Biochemist: The target is citrate lyase holo-[acyl-carrier protein] synthase from Desulfosporosinus, with this sequence: MMKECTADELLAAREQRAVLIEQLLKRYNTPLLGMRVNYPGLKKTNTITVAMINEMSPVICTILSDKVRETLFTQGADGPAFYVAVDEGVWALKTLAIKIEEGHSLGRCLDLDVYNRSGSSISRQELGFSKRKCYLCEDYAHHCVRARRHSESEVIEYIEERFRKYR

The binder is a 120-residue nanobody, starting as: QVQLQESGGGLVQPGGSLRLSCAASGFTINDYVMYWVRQAPEKGLEWVSTIIIFIDYIYYKDSVKGRFTVSRDNAKNTLYLQMNSLKPEDAAQYYCAARRYHALKYSSYRGQGTQVTVSS

Modelled complex:
């Protein structure tokens, strides 16, 4: 049974995520790769987002192979997520994350974040890559969000169609 | 449904070349971990190559490195294995394979294979 969350519950889940990331980094003393689905609105935990995380997590583990120190699946108001503590350099790990986001059919629907050992996330620009592009057009994603160029339902339709084709 | 069909095998002399094809239907090869494997008579399956197209990862068994080259055509959803400088020990039934985790179940798929024979 799916539960529609409030904006306050979503903000609390984001704060809880930050605490979790800090705890994992401290526990393993490695960089951390986090994967979430870029799903709009308040209903972030649903059959599609859960299925995407479940289908992509073994792919990530296969690529990282013996470098995986620990994995963790989470769920909450902020949606399902998968975290990997990885015995790998932060720059190599961020480069991999970007390749997955840009190359895999579901990658445009995913956020793969890389956190260094101090808890700071690594940006694409720190590696000389361009900012994330919009799902639906050639503009940057943050421009489309700020301008509200695409409705929530258009984004959801894109995600669902992409997942249907993948399956 | 998911299907893999290998082709391009045949009889070749030592030092010769063959190009194998693996046509996939029911899924997109770009998104899967793909493999080339082979099986000689009365032997188990032997790994030859791992291919993950979406991150440009191709890795080969040491004994074929430099002689075998994997390529692909995403528009045709087809994976290729170019085999050069073939040796008698390369003779085998060759399969392409795909690995998927779906609906909480791990699944592996492979085709019927194509025979490579190397004779003096």
């Amino acid at each position: 049974m799916m539960k529609e969350c409030t904006a306050d519950e979503l903000l609390a889940a984001r704060e809880q995520r930050a605490v979790l990331i800090e705890q994992l980094l401290k526990r393993y003393n490695t960089p951390l790769l986090g994967m979430r689905v870029n799903y709009p609105g308040l209903k972030k935990t649903n059959t599609i987002t859960v299925a995407m995380i479940n289908e992509m997590s073994p792919v990530i583990c296969t690529i990282l192979s013996d470098k995986v120190r620990e994995t963790l699946f989470t769920q909450g108001a902020d949606g399902p997520a998968f975290y990997v503590a990885v015995d790998e350099g932060v720059w190599a790990l961020k480069t991999l994350a970007i390749k997955i986001e840009e190359g895999h059919s579901l990658g445009r629907c995913l956020d793969l974040d890389v956190y260094n050992r101090s808890g700071s996330s690594i940006s694409r620009q720190e590696l000389g890559f361009s900012k994330r592009k919009c799902y639906l057009c050639e503009d940057y994603a943050h421009h489309c969000v700020r301008a509200r160029r695409h409705s929530e339902s258009e984004v959801i339709e894109y995600i669902e169609e992409r997942f249907r084709k993948y399956r | 449904q998911v299907q893999l069909q290998e082709s391009g095998g045949g009889l070749v002399q030592p030092g010769g070349s063959l190009r194998l094809s693996c046509a996939a239907s029911g899924f997109t090869i770009n998104d899967y971990v793909m493999y080339w494997v082979r099986q000689a008579p009365e032997k188990g399956l032997e790994w030859v190559s791992t291919i993950i197209i979406f991150i440009d990862y191709i890795y080969y068994k040491d004994s074929v490195k430099g002689r075998f080259t994997v390529s692909r055509d995403n528009a045709k959803n087809t994976l290729y294995l170019q085999m050069n400088s073939l040796k008698p020990e390369d003779a085998a039934q060759y399969y392409c394979a795909a690995r998927r985790y779906h609906a909480l179940k791990y699944s592996s798929y492979r085709g019927q294979g194509t025979q490579v024979t190397v004779s003096s």

Where is the site?

Structural biologist: On a mostly helical surface with adjoining loops. Every structure and binding effect we discuss is predicted, and none is measured. Residues are numbered sequentially along each chain, without an antibody scheme.

Biochemist: The starting design is the current lead. Assume Phe54Asp/Ile55Gln is introduced in its CDR2. Is binding predicted to drop?

Structural biologist: The starting design has no reliable placement on the target, so neither original residue has assignable contacts. Yes, binding is predicted to drop. The mutant cannot be placed either. Losing two hydrophobic side chains may be the cost, but their effects are inseparable here.

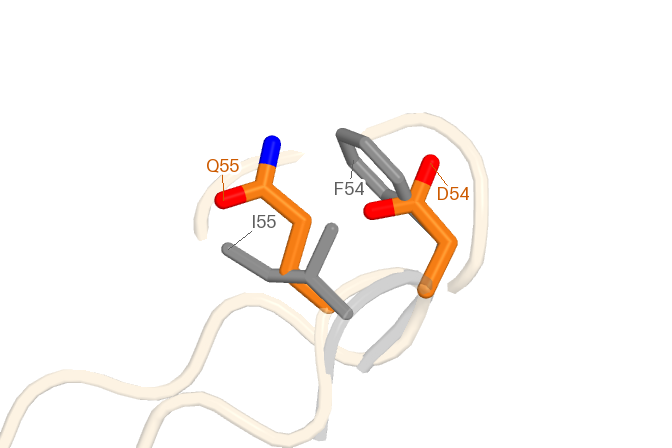
Phe54Asp/Ile55Gln, with the old binder laid onto the new pose, old side chains gray and new ones orange; target residues, otherwise blue, are too distant to appear. These views use one predicted model apiece and draw its polar contacts as dashes; only those that persist from model to model count as bonds in the text.

Biochemist: Does Arg99Pro/His102Glu, in CDR3, make a better or a worse predicted binder?

Structural biologist: What these residues touch is likewise uncertain. The prediction is a worse binder, still without a dependable pose. Proline restricts the backbone and the pair makes the loop more negative, either of which might hurt.

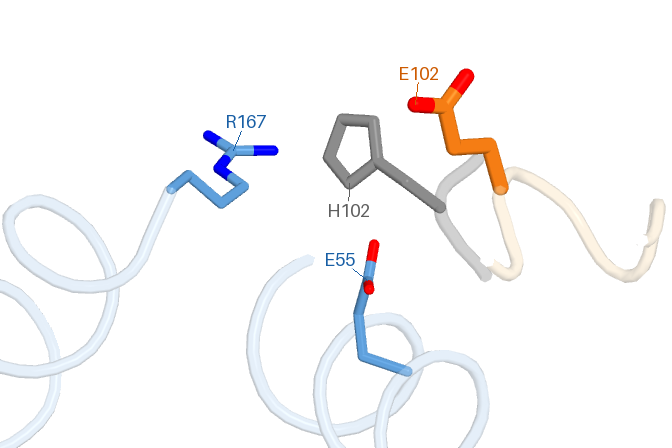
His102Glu, with target Glu55 and Arg167.

Biochemist: True or false: with Ile52Thr in CDR2, the nanobody is no longer predicted to bind as well as the current lead.

Structural biologist: Ile52 has no trustworthy contacts in this lead. True, it is predicted to bind less well. The placement stays unresolved, so I can only suggest that the smaller, more polar threonine offers less surface for packing.

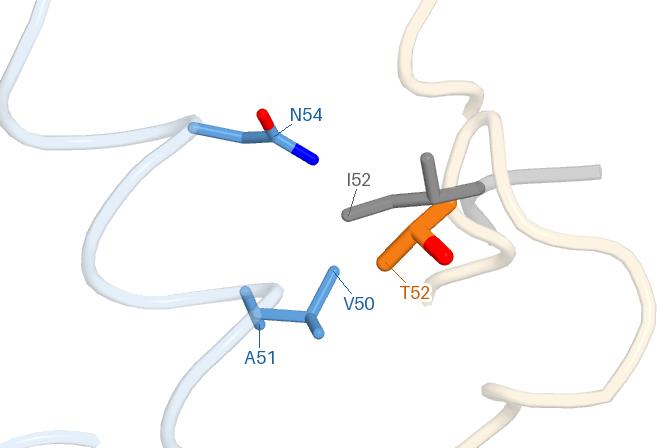
Ile52Thr, with the old binder laid onto the new pose, beside target Val50, Ala51 and Asn54.

Biochemist: Would the CDR3 mutant Arg100Trp outcompete the current lead?

Structural biologist: Any partners of binder Arg100 are unknown. No, it would be expected to lose. A flexible cation becomes a bulky aromatic, but no credible pose emerges to explain the decline.

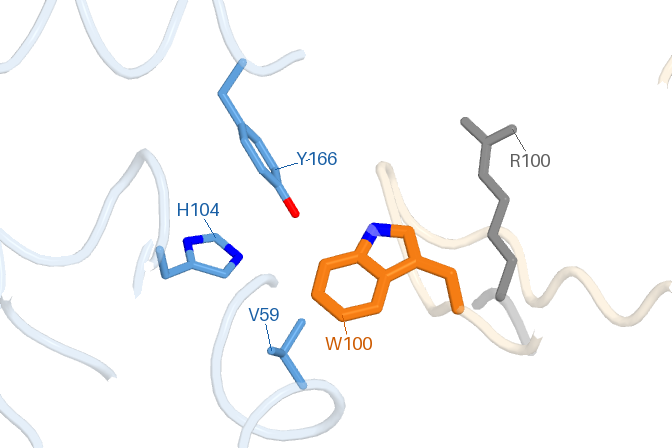
Arg100Trp, with the old binder laid onto the new pose, beside target Val59, His104 and Tyr166.

Biochemist: If we introduce Ile55Lys in CDR2, should we expect improvement?

Structural biologist: Again, I cannot assign contacts to Ile55. No, expect a decline. The binding geometry remains uncertain, though a charged side chain may be a poor substitute for a hydrophobic one here.

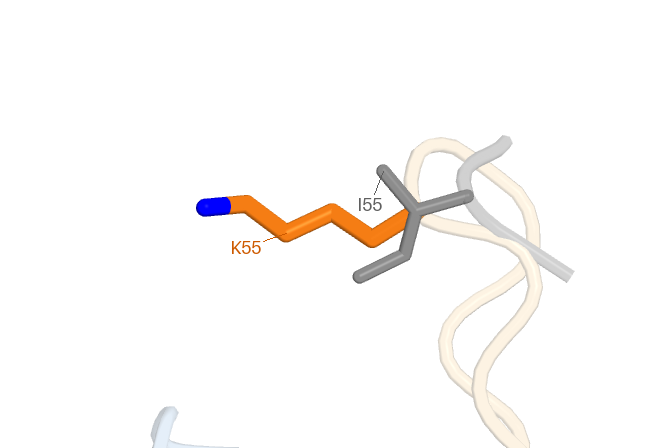
Ile55Lys, with the old binder laid onto the new pose and no target residue near enough to draw.

Biochemist: Estimate whether Phe54Tyr, in CDR2, improves, impairs or maintains binding.

Structural biologist: Phe54 has no defined partner in the starting design. The substitution is predicted to improve binding greatly, and this mutant becomes the current lead. The nanobody now adopts a well-defined pose, with its Tyr54 against target His104. Tyrosine keeps the ring and adds a hydroxyl, which may suit a partly polar neighbour, although no specific hydrogen bond accounts for the gain.

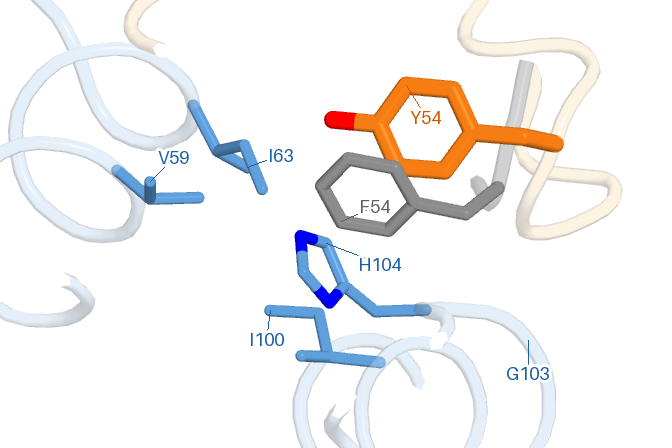
Phe54Tyr, with target Val59, Ile63, Ile100, Gly103 and His104.

Biochemist: Assume His102Met is added in CDR3. Is binding predicted to fall?

Structural biologist: Binder His102 rests against target Tyr166 and hydrogen-bonds to both its backbone and its side chain. Yes, predicted binding falls sharply, and the pose becomes unreliable. Methionine can pack but cannot reproduce the imidazole's hydrogen bonds, which probably help anchor this loop.

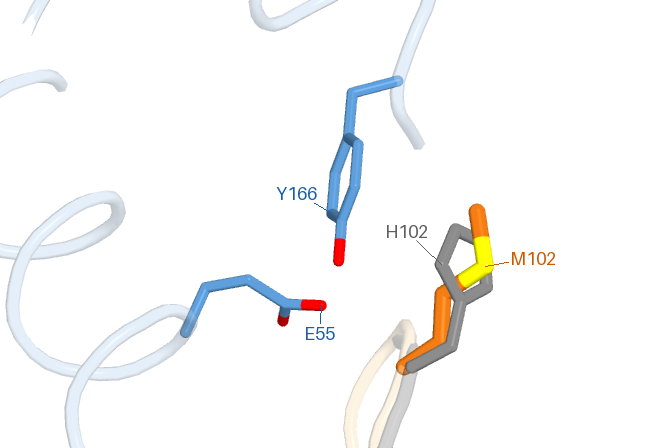
His102Met, with target Glu55 and Tyr166.

Biochemist: Assess whether Ile55Asn is expected to give a better or a worse binder.

Structural biologist: In the current lead, this CDR2 isoleucine nestles against target Lys99, Ile100 and Gly103. The mutant is modelled as a much worse binder, with no settled placement. That helical patch offers largely nonpolar surface, including the lysine's hydrocarbon stem, so an amide would probably shed its water for little return.

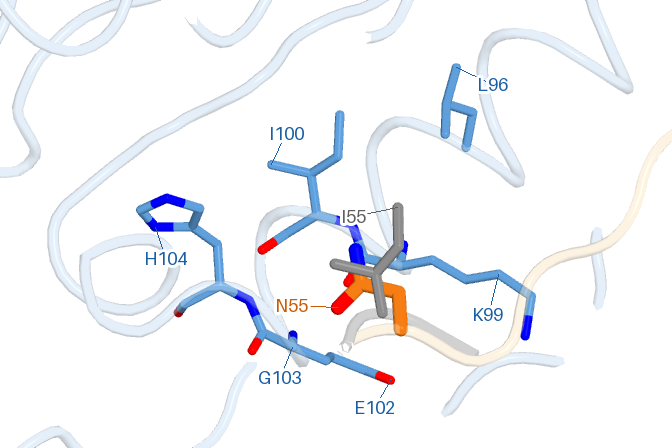
Ile55Asn, laid onto the earlier design's pose, with target Leu96, Lys99, Ile100, Gly103 and His104.

Biochemist: True or false: Tyr35Trp/Tyr57Leu is predicted to bind less well than the current lead.

Structural biologist: Tyr35, in CDR1, hydrogen-bonds to the backbone of target Thr62, while Tyr57, in CDR2, lies against target Leu96 and Lys99. True, predicted binding is far weaker, and the nanobody loses its defined position. Tryptophan is bulkier and lacks the hydroxyl, and leucine lacks the broad ring. Either change could be responsible.

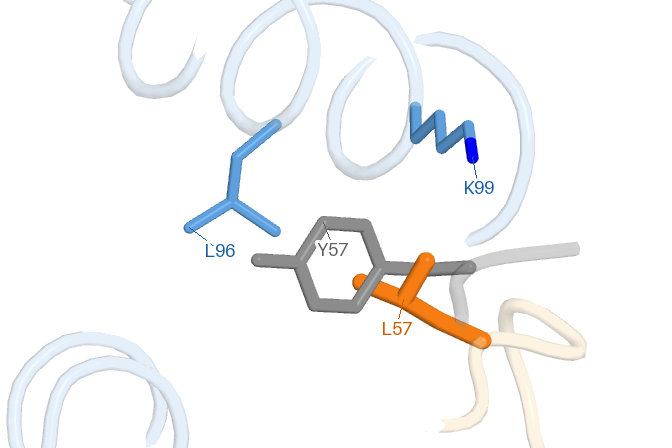
Tyr57Leu, with target Leu96 and Lys99.

Biochemist: Would Tyr57Ile/Tyr106Gln outcompete the current lead?

Structural biologist: Binder Tyr57 covers target Leu96 and Lys99, whereas Tyr106, in CDR3, only grazes target Thr62. No, it is predicted to lose by a wide margin, with no trustworthy pose. Both mutants that remove the Tyr57 ring fare badly, suggesting that it matters, but each carries a second substitution.

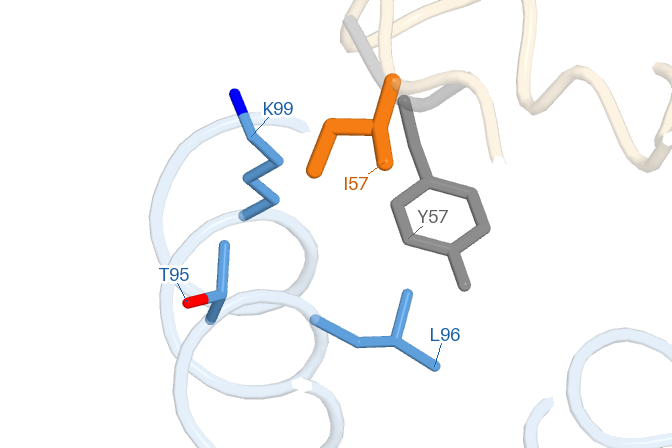
Tyr57Ile, laid onto the earlier design's pose, with target Thr95, Leu96 and Lys99.

Biochemist: If we introduce Tyr54Gln, should we expect the binder to improve?

Structural biologist: That is the CDR2 ring lying against target His104. No, expect a steep decline. Gln54 merely brushes target Gly103, and binder Asp56 loses its salt bridge to target Lys99. Polarity alone seems insufficient. Since phenylalanine also trails tyrosine, the position appears to need both ring and hydroxyl.

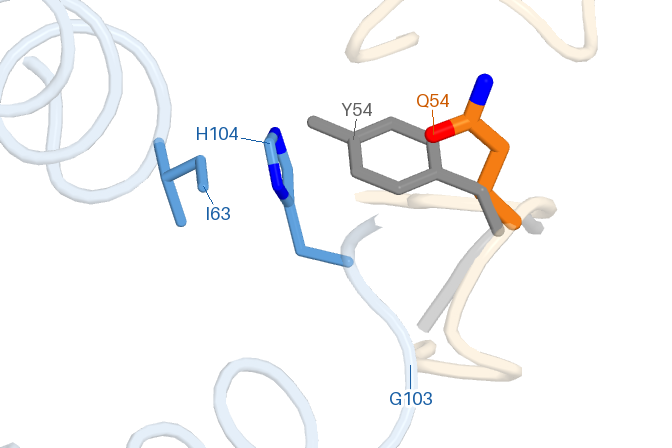
Tyr54Gln, with target Ile63, Gly103 and His104.

Biochemist: Estimate whether Ile55Tyr improves, impairs or maintains binding.

Structural biologist: Binder Ile55 still sits on target Lys99, Ile100 and Gly103. Tyrosine is predicted to impair binding severely, leaving no convincing placement. Its ring may be too large to fit against the helix, so shape probably matters here along with hydrophobicity.

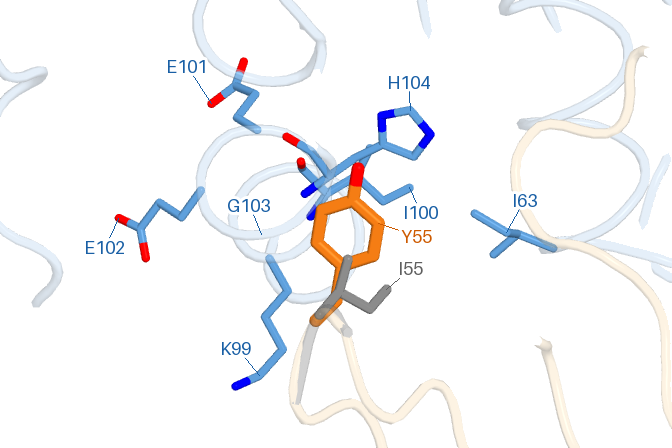
Ile55Tyr, laid onto the earlier design's pose, with target Ile63 and Lys99 through His104.

Biochemist: Assume Ile55Leu/Tyr59Glu is introduced, both in CDR2. Is binding predicted to drop?

Structural biologist: Ile55 occupies that same helical patch, and binder Tyr59 leans on target Glu88 and hydrogen-bonds to it. No, binding is predicted to rise, and both substitutions join Tyr54 in the current lead. Leu55 keeps the isoleucine's contacts and also reaches target His104. Glu59 forms a salt bridge with target Lys67, and the nanobody's framework Trp47 now meets that lysine too. These gains plausibly outweigh repulsion between Glu59 and nearby target Glu88, but neither substitution can take the credit alone.

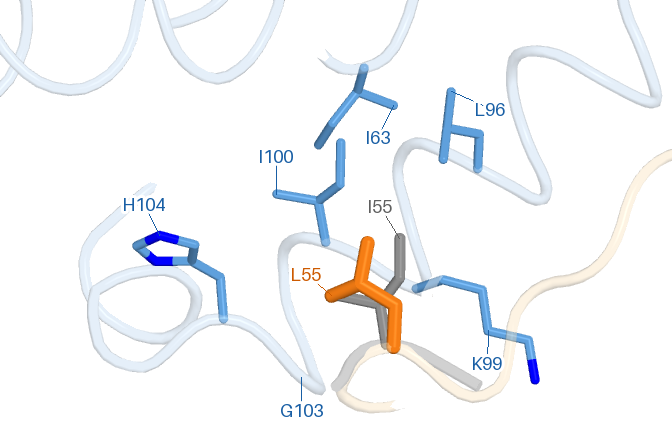
Ile55Leu, with target Ile63, Leu96, Lys99, Ile100, Gly103 and His104.

Biochemist: Is Leu55Ile/His102Arg expected to turn this into a better or a worse binder?

Structural biologist: Binder Leu55 contacts target Lys99, Ile100, Gly103 and His104, while binder His102 holds target Tyr166 through packing and hydrogen bonds. The prediction is a far worse binder. Ile55 keeps the leucine's partners, but Arg102 finds no stable contact and the pose shifts. Binder Tyr54 now meets target Val59 and Ile63, and binder Tyr101 meets target Cys61. Meanwhile, the nanobody loses its Tyr35 hydrogen bond to target Thr62, its Trp47 contact with target Lys67 and its Asp56 backbone hydrogen bond to target Lys99. Given His102Met, I suspect the missing histidine, though this pair does not isolate it.

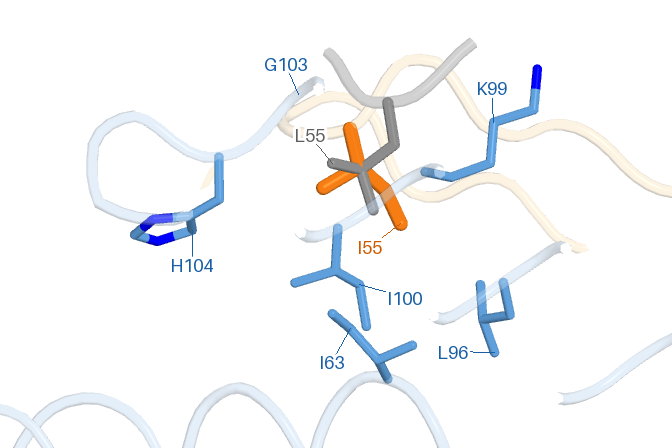
Leu55Ile, with target Ile63, Leu96, Lys99, Ile100, Gly103 and His104.

Biochemist: True or false: with Arg99Gln in CDR3, the nanobody falls behind the current lead.

Structural biologist: Binder Arg99 hydrogen-bonds to target Ser65, in a loop. False, predicted binding is about the same, and the lead stays unchanged. Gln99 only skims target Thr62. Binder Trp47 loses its contact with target Lys67, and binder Asp56 its salt bridge to target Lys99. The contacts do not explain why these losses cost so little.

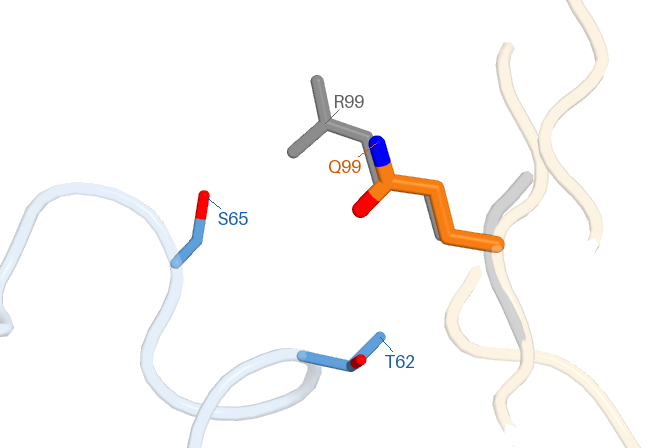
Arg99Gln, with target Thr62 and Ser65.

Biochemist: Would Arg99Lys outcompete the current lead?

Structural biologist: It replaces the same CDR3 arginine, the one bonded to target Ser65. Yes, on the predictions it plausibly would, and it becomes the current lead. Binder Lys99 makes only glancing contact with target Thr62 and Ser65, so no new bond explains the gain. Keeping a positive charge on a slimmer side chain might help, which would fit neutral glutamine merely matching arginine.

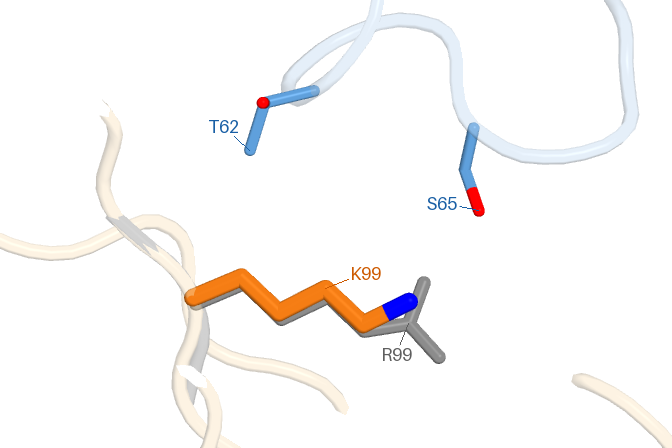
Arg99Lys, with target Thr62 and Ser65.

Biochemist: Which design is best overall?

Structural biologist: Phe54Tyr/Ile55Leu/Tyr59Glu/Arg99Lys, which has a confidently modelled interface and is predicted to bind far better than the start. Its sequence is: QVQLQESGGGLVQPGGSLRLSCAASGFTINDYVMYWVRQAPEKGLEWVSTIIIYLDYIEYKDSVKGRFTVSRDNAKNTLYLQMNSLKPEDAAQYYCAAKRYHALKYSSYRGQGTQVTVSS

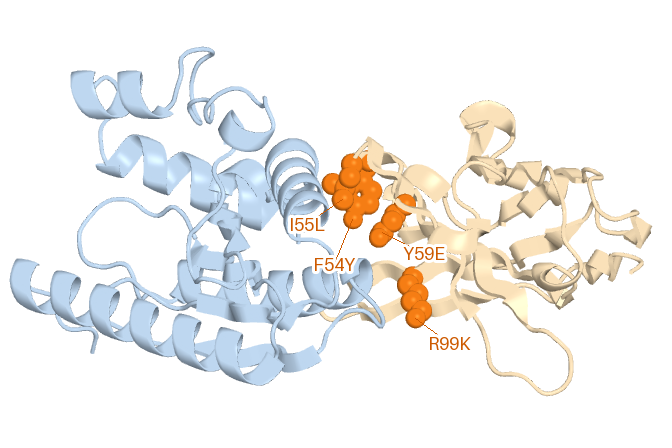
The whole final complex, with the target pale blue, the binder pale orange and side chains that differ from the start as orange spheres.

Biochemist: What does this target want from a binder?

Structural biologist: In CDR2, the predictions favor a medium-sized aliphatic residue at 55, against target Lys99, Ile100, Gly103 and His104. Leucine there does best, paired with Glu59, which reaches target Lys67 alongside framework Trp47. They strongly favor tyrosine at 54, although it is not among the final model's main contacts. Binder Asp56 supplies a negative charge for target Lys99, and binder Tyr57 a ring for target Leu96.

Elsewhere, they favor histidine at binder position 102, hydrogen-bonded to target Tyr166, and lysine at binder position 99 for less clear reasons. The nanobody's hydrophobic Val33 and Ile52 cover target Ile63, and its Tyr35 bonds to the backbone of target Thr62. Its Tyr101 lies across target Glu55, Pro58 and Val59, and its Ala103 backbone bonds to that glutamate. Several of these roles rest on modelled contacts alone.

The predictions argue against polar, charged or bulky aromatic residues at binder position 55, phenylalanine or glutamine at 54, and replacing His102. With less certainty, they also discourage threonine at 52, tryptophan at 100, and giving up the tyrosines at 35 and 57.